Mutating a nanobody against a Priestia YjcQ family protein

The surface this nanobody covered on its target, a YjcQ family protein from Priestia, combined a partly hydrophobic patch of strands with neighboring loops and the edge of a helix. Several positively charged side chains lay around the patch.

Target sequence: MNREKIRYSILKEIDNGNRPLHTEYEITQNEFCDIIQNFIDEGLLANAKVERMGSNKRVALIKGSRVTTEGKEYLSKNTAWSKAYSLAKEIRDWVK

Starting nanobody: EVQLVESGGGLVQAGGSLRLSCVASGIEYGLLDMAWYRQPPGNERDWVATIDLRSIDYADSVKGRFTVSRDNAKNTLYLQMNSLEPEDTATYYCWDIYENIWGQGTLVTVSS

The two are predicted to dock like this:
Amino acid sequence: MNREKIRYSILKEIDNGNRPLHTEYEITQNEFCDIIQNFIDEGLLANAKVERMGSNKRVALIKGSRVTTEGKEYLSKNTAWSKAYSLAKEIRDWVK
Amino acid sequence: EVQLVESGGGLVQAGGSLRLSCVASGIEYGLLDMAWYRQPPGNERDWVATIDLRSIDYADSVKGRFTVSRDNAKNTLYLQMNSLEPEDTATYYCWDIYENIWGQGTLVTVSS
Repeated sequence: MNREKIRYSILKEIDNGNRPLHTEYEITQNEFCDIIQNFIDEGLLANAKVERMGSNKRVALIKGSRVTTEGKEYLSKNTAWSKAYSLAKEIRDWVK
Repeated sequence: EVQLVESGGGLVQAGGSLRLSCVASGIEYGLLDMAWYRQPPGNERDWVATIDLRSIDYADSVKGRFTVSRDNAKNTLYLQMNSLEPEDTATYYCWDIYENIWGQGTLVTVSS
């Protein structure tokens, strides 16, 4: 799964009020934290925090976070692309 | 609401063993991303171990001596502590990372 698709899915799950689990994307906890930190830095996600746990481990504190106006704009662009993909899949019955 | 209650602490001699429990209630997703921390007297909380769906990670100071496990049927997280040393004396806390809630802690005292 490419990184852009993983980013979209994580932010979309947060926007839907769901818990994104890094193991569902076959990424490490540190990679998940990088993605969350990037959302924060890019202004896509508010009320989230990445903290150190021990010497080499990080965690993302995302419960109660919200997707910003900029974040919803990002999702809006990718939703249009995902809609076209979903329509094509419906016509062709693609493997999931 | 999610609540965590630790138990199993007490006084133990160096070289001894102790098993801590963390019982969770109100959990929607089960025991997924959880951690053990400890706070030695007069010091900050130190990370002990983290458990998620795929792995368990330990602080170097406890590797080989401490083991984390969970029993999802009982919503209970365990910390088995073997070969205890006086430096392990601390209040031990469990932490539900996603919910960002802590238990009240259970005191472990290791005497020489």

Numbering is sequential along each chain and follows no antibody scheme. All structures and outcomes here are computed predictions, with no experiment behind them.

At the start, the binder's CDR1 faced target Arg19 and Leu21, while CDR2 reached target Thr23, Met53 and Lys57. CDR3 covered target Met53, Val59, Leu61, Ile62 and Lys63, along with Arg19. Framework residues Tyr37 and Trp47 also met target Met53. Each variant was made from, and compared with, the best design so far, called the baseline.

1. The first mutation was arginine 54 to glycine in CDR2, where the arginine had rested against target Thr23. The calculation found essentially no difference, and the baseline was kept. Glycine made no lasting contact with the target, so the long side chain was probably contributing little.

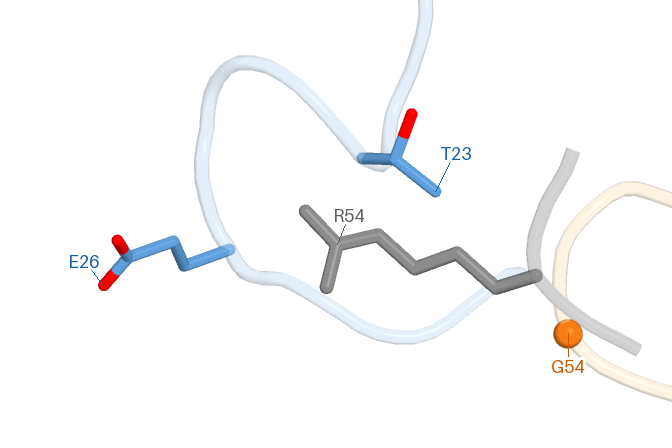
Arginine 54 to glycine near target Thr23 and Glu26, with the old side chain in gray, the new one in orange and target residues in blue. Only one of the repeated predictions is pictured each time, with dashes for its possible hydrogen bonds; the text follows the consensus of the predictions, so the two can differ.

2. This variant combined aspartate 57 to asparagine with tyrosine 98 to leucine. Binder Asp57 had formed a salt bridge with target Lys57, and Tyr98 had lain against target Arg19, Ile62 and Lys63. The pair was computed to be unfavorable and was dropped. Its position on the target was uncertain, and losing either the charge or the aromatic ring could have been responsible.

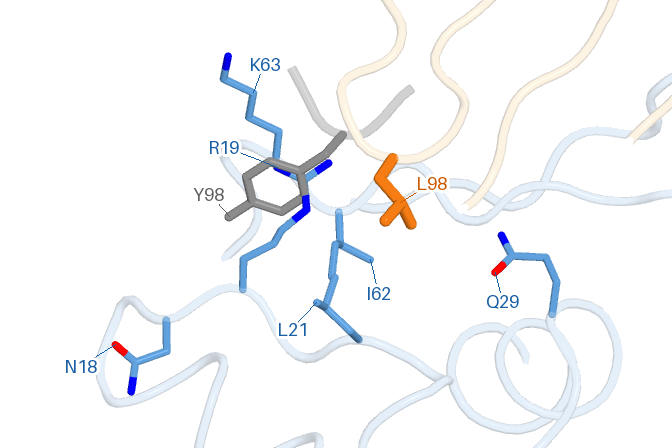
Tyrosine 98 to leucine, with target residues including Arg19, Ile62 and Lys63.

3. Leucine 53 to alanine, at a contact with target Thr23, came with tyrosine 98 to phenylalanine, beside target Arg19, Ile62 and Lys63. This variant was predicted to bind worse and was set aside. No reliable binding geometry emerged to separate the effect of shortening the leucine from that of removing the tyrosine's hydroxyl.

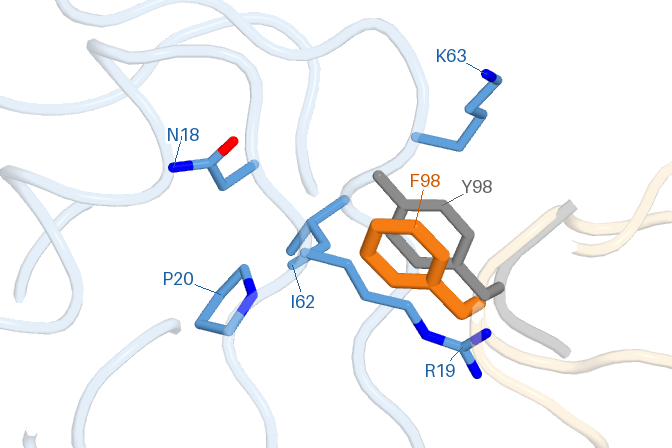
Tyrosine 98 to phenylalanine near target Arg19, Ile62 and Lys63.

4. Leucine 53 to tyrosine was paired with asparagine 100 to serine. The leucine had touched target Thr23, while the asparagine only grazed target Leu61. Predicted binding was about the same, leaving the baseline in place. The complex could not be modelled with confidence, so no contacts explain the tie.

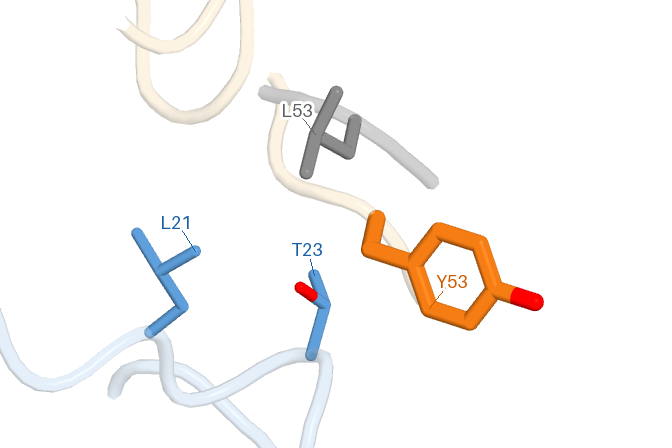
Leucine 53 to tyrosine beside target Leu21 and Thr23.

5. Alanine 35 to threonine and asparagine 100 to phenylalanine changed two binder residues that just brushed target Met53 and Leu61, respectively. The calculation disfavored the combination, and it was discarded. Both replacements added bulk and might have crowded the interface, but there was no dependable structure to check this against.

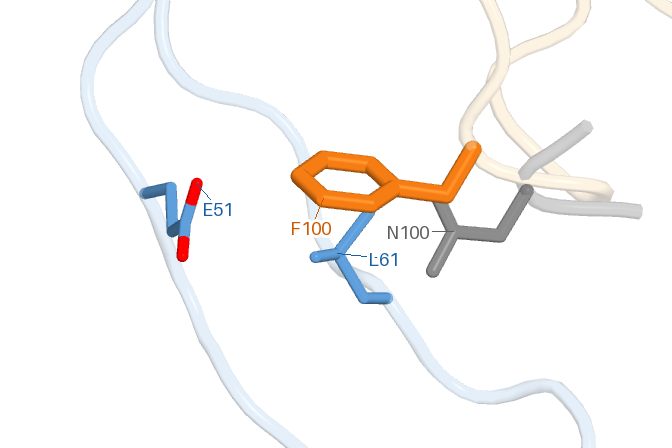
Asparagine 100 to phenylalanine near target Glu51 and Leu61.

6. Aspartate 33 to arginine changed the CDR1 residue that formed a salt bridge with target Arg19. The variant was predicted to bind more weakly and was not kept. Its placement was uncertain, but repulsion is a reasonable inference, since the mutation put a positive charge where a negative one had faced a target arginine.

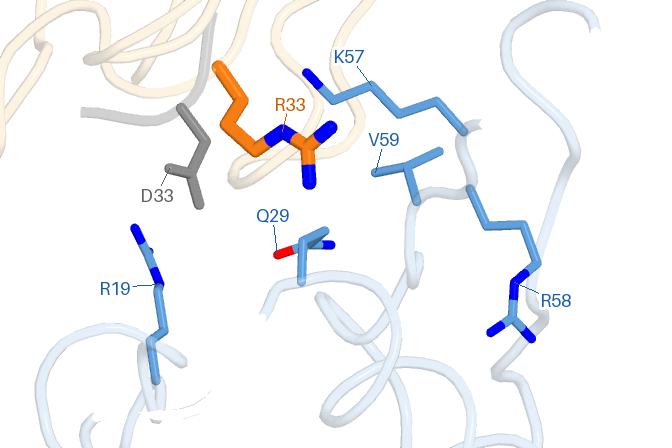
Aspartate 33 to arginine, with target residues including Arg19, Lys57 and Arg58.

7. Leucine 53 to glutamine altered the CDR2 side chain lying against target Thr23. This mutation was computed to be favorable and entered the baseline. Glutamine preserved the contact and added a hydrogen bond to Thr23. Its amide could pair with a polar partner in a way that leucine could not, which probably explains the gain.

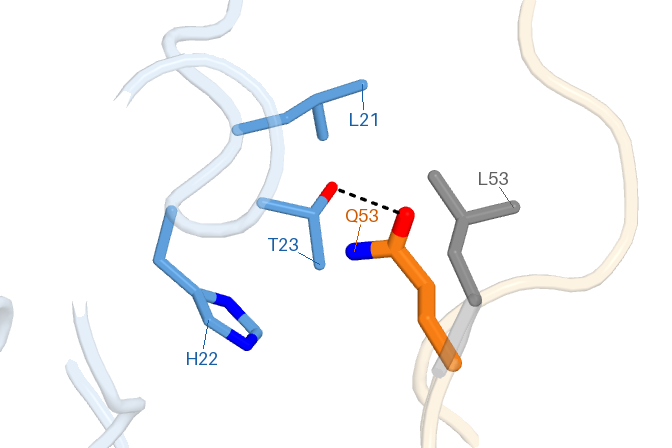
Leucine 53 to glutamine alongside target Leu21, His22 and Thr23.

8. Tyrosine 29 to arginine was combined with tryptophan 95 to tyrosine. Binder Tyr29 had leaned on target Arg19 and hydrogen bonded to its backbone, while Trp95 covered target Met53 and Leu61. The variant was disfavored by the calculation, so both original residues stayed. With no trustworthy model of the complex, charge repulsion near Arg19 and reduced hydrophobic coverage were both possible causes.

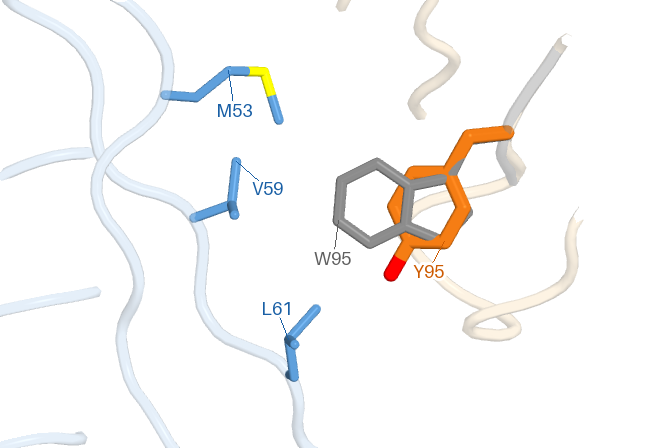
Tryptophan 95 to tyrosine near target Met53, Val59 and Leu61, with the variant laid onto the earlier design's pose.

9. Glutamine 53 to aspartate came with isoleucine 97 to leucine. The glutamine had hydrogen bonded to target Thr23, and the isoleucine had nestled against target Met53 and Val59. Binding was predicted to be worse, and the baseline stood. The docking was uncertain. Aspartate may have been too short for the hydrogen bond, or leucine's different branching may have fitted the patch less well.

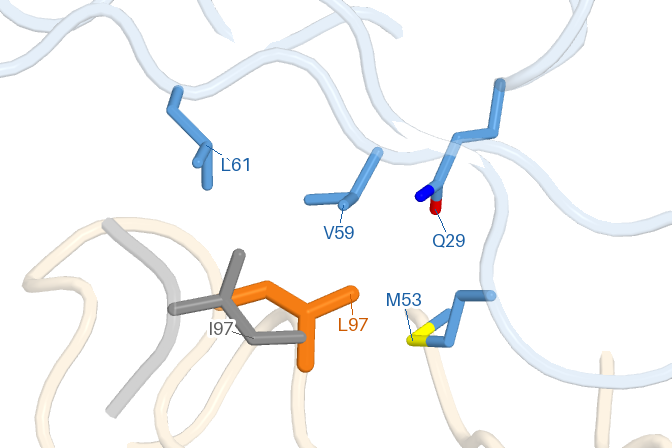
Isoleucine 97 to leucine near target Met53, Val59 and Leu61.

10. Isoleucine 97 to phenylalanine and tyrosine 98 to proline changed adjacent CDR3 residues. The first had contacted target Met53 and Val59, the second target Arg19, Ile62 and Lys63. Together they were computed to be strongly unfavorable and were dropped. No clear binding mode was found. A bulky ring at 97 could have disturbed the fit, as could a proline that removed the aromatic side chain and constrained the backbone at 98.

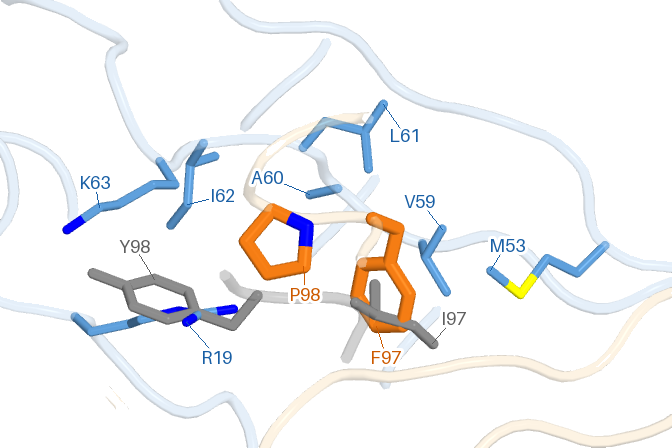
Isoleucine 97 to phenylalanine and tyrosine 98 to proline, with target residues including Arg19, Met53, Val59, Ile62 and Lys63.

11. Aspartate 52 to glycine was made together with arginine 54 to asparagine. In the baseline, binder Asp52 had a salt bridge to target Lys57, and Arg54 touched target Thr23. The calculation favored this variant, which became the baseline. Asn54 still met Thr23, but Gly52 had no persistent contact, and binder Thr50 lost touch with target Lys57. These contacts do not explain the gain, though glycine may have let CDR2 settle more comfortably.

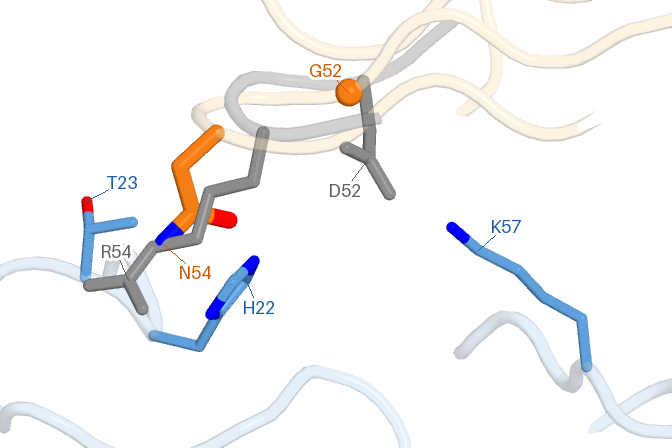
Aspartate 52 to glycine and arginine 54 to asparagine near target His22, Thr23 and Lys57.

12. Threonine 50 to tyrosine enlarged a CDR2 residue that had been touching target Met53. The variant was predicted to bind much more tightly and was carried forward. Tyr50 spanned target Met53 and Lys57. Binder Gln53 also gained contact with target His22 and a hydrogen bond to the Thr23 backbone, and binder Trp95 regained contact with Met53. A broad ring suits the flexible, nonpolar portions of methionine and lysine, and it probably helped seat the neighboring residues.

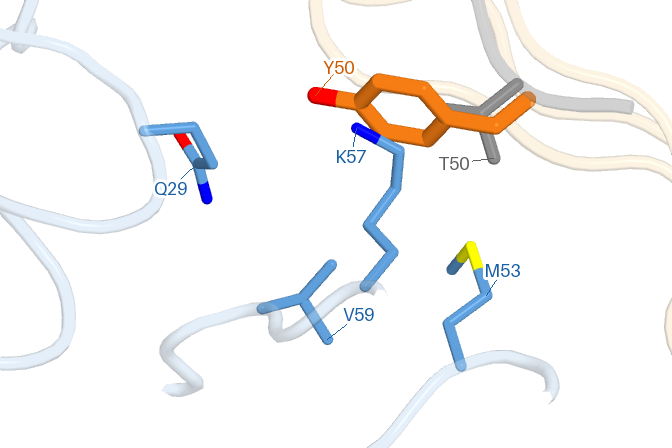
Threonine 50 to tyrosine, with target Gln29, Met53, Lys57 and Val59.

13. Leucine 32 to phenylalanine changed a CDR1 residue that sat against target Arg19 and Leu21. The result was computed to be unfavorable, so leucine was retained. Phe32 reached Arg19 but no longer Leu21. The larger, flatter side chain probably fitted this spot less well.

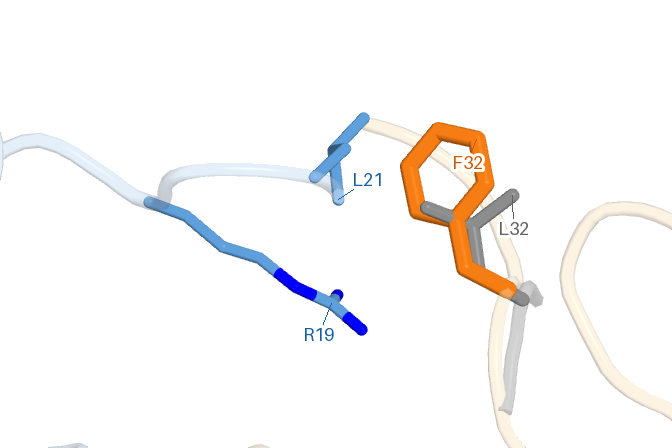
Leucine 32 to phenylalanine beside target Arg19 and Leu21.

14. Aspartate 33 to leucine, at the salt bridge with target Arg19, was paired with asparagine 54 to arginine, next to target Thr23. Predicted binding hardly changed, and the baseline remained. Leu33 turned to target Leu21, while Arg54 kept the Thr23 contact and formed a salt bridge with target Glu26. Binder Tyr98 gained hydrogen bonds to the Arg19 backbone and contact with Leu21. However, binder Leu32 lost both its partners and Gln53 lost target His22, so the gains and losses apparently cancelled.

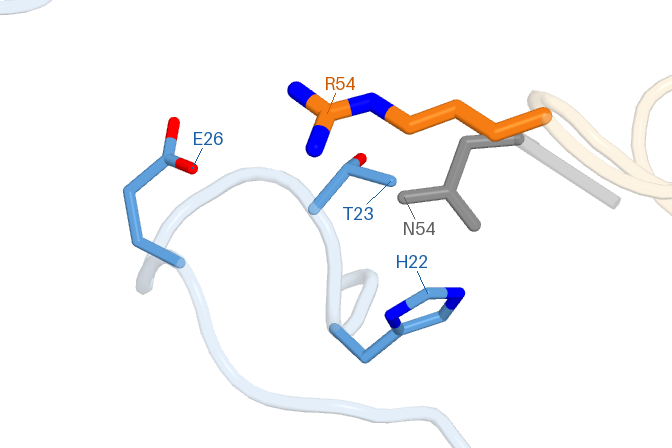
Asparagine 54 to arginine near target His22, Thr23 and Glu26.

15. Leucine 32 to phenylalanine was tried with glycine 52 to aspartate. The leucine had contacted target Arg19 and Leu21, while the glycine had no regular partner. This variant was predicted to bind far worse and was discarded. Phe32 kept both contacts, and Asp52 hydrogen bonded to target His22, but binder Gln53 lost target Leu21, His22 and its bond to the Thr23 backbone. The penalty exceeded that of Phe32 alone, suggesting that Asp52 did further harm by displacing the glutamine.

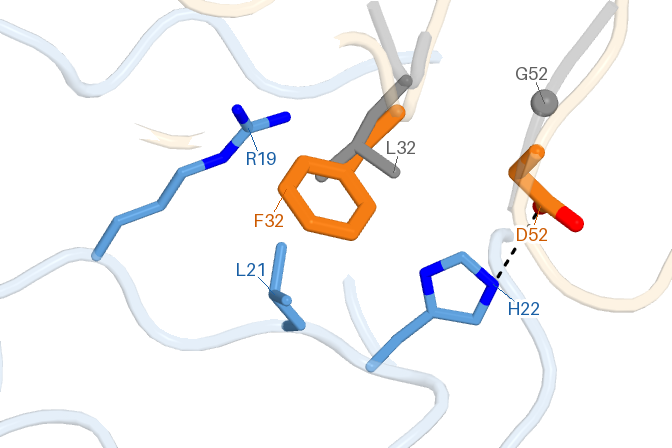
Leucine 32 to phenylalanine and glycine 52 to aspartate, with target Arg19, Leu21 and His22.

16. Aspartate 33 to threonine and tyrosine 98 to isoleucine changed two partners of target Arg19. The aspartate had supplied the salt bridge, and the tyrosine had also covered target Ile62 and Lys63. The calculation strongly disfavored the pair, and neither was kept. Thr33 made no stable contact, and Ile98 only skimmed target Arg19, Leu21 and Lys63. Binder Glu99 picked up a salt bridge to Arg19, but Leu32 lost its contacts and Gln53 lost target His22. The new bridge probably could not offset so much lost packing.

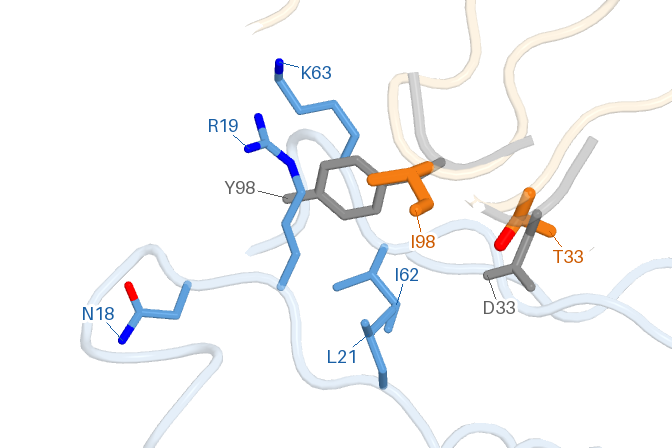
Aspartate 33 to threonine and tyrosine 98 to isoleucine, with target residues including Arg19, Leu21, Ile62 and Lys63.

17. Leucine 32 to phenylalanine was combined with aspartate 33 to leucine. Both original residues had engaged target Arg19, and Leu32 had also touched target Leu21. The variant was predicted to bind more weakly and was dropped. Both new side chains met Leu21 without reaching Arg19. Binder Tyr98 gained Leu21 and hydrogen bonds to the Arg19 backbone, but Gln53 lost target His22 and its bond to the Thr23 backbone, and Asn54 left Thr23. The changes in CDR1 seem to have loosened CDR2 as well.

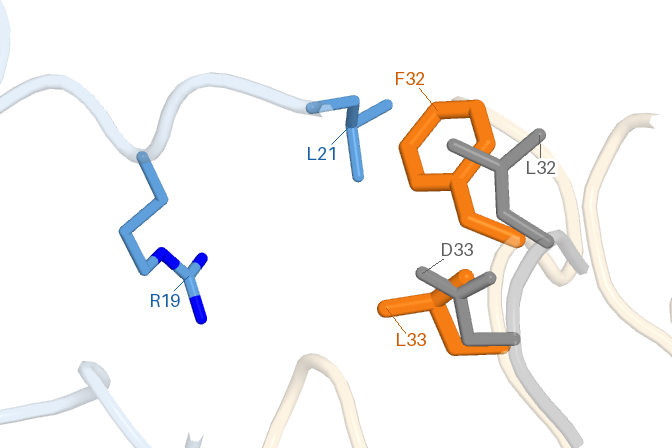
Leucine 32 to phenylalanine and aspartate 33 to leucine near target Arg19 and Leu21.

The best design overall was variant 12, carrying threonine 50 to tyrosine, aspartate 52 to glycine, leucine 53 to glutamine and arginine 54 to asparagine, all in CDR2. It was predicted to bind far better than the starting nanobody, and its interface was modelled with confidence.

Final nanobody: EVQLVESGGGLVQAGGSLRLSCVASGIEYGLLDMAWYRQPPGNERDWVAYIGQNSIDYADSVKGRFTVSRDNAKNTLYLQMNSLEPEDTATYYCWDIYENIWGQGTLVTVSS

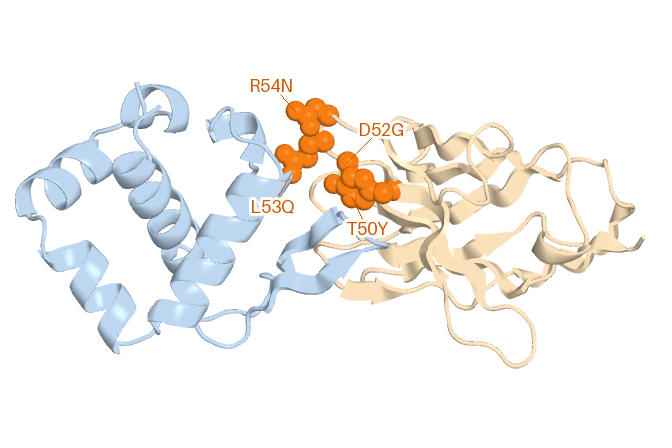
The whole final complex, with the target in pale blue, the binder in pale orange and the side chains that differ from the start as orange spheres.

On this target, the predictions favor broad nonpolar coverage of Met53, Val59 and Leu61, with polar partners around the rim. Binder Ala35, Trp47, Tyr50, Trp95 and Ile97 surrounded target Met53, and the aromatic at 50, which also reached target Lys57, gave the largest single step. Toward target His22 and Thr23, the calculations favor glutamine at binder position 53 for hydrogen bonding, with glycine at 52 to leave it room. Position 54 appeared more tolerant.

Around target Arg19 and Lys63, the predictions favor keeping binder Leu32 and Tyr98 for packing, and the final model had Asp33 and Glu99 as salt bridge partners. Every variant replacing Tyr98 fared worse, though each carried a second mutation, and Asp33 was replaceable by leucine without a net loss only alongside Arg54. The calculations argue against arginine at 33, phenylalanine at 32, and new contacts that come at the expense of Gln53's hold on the target.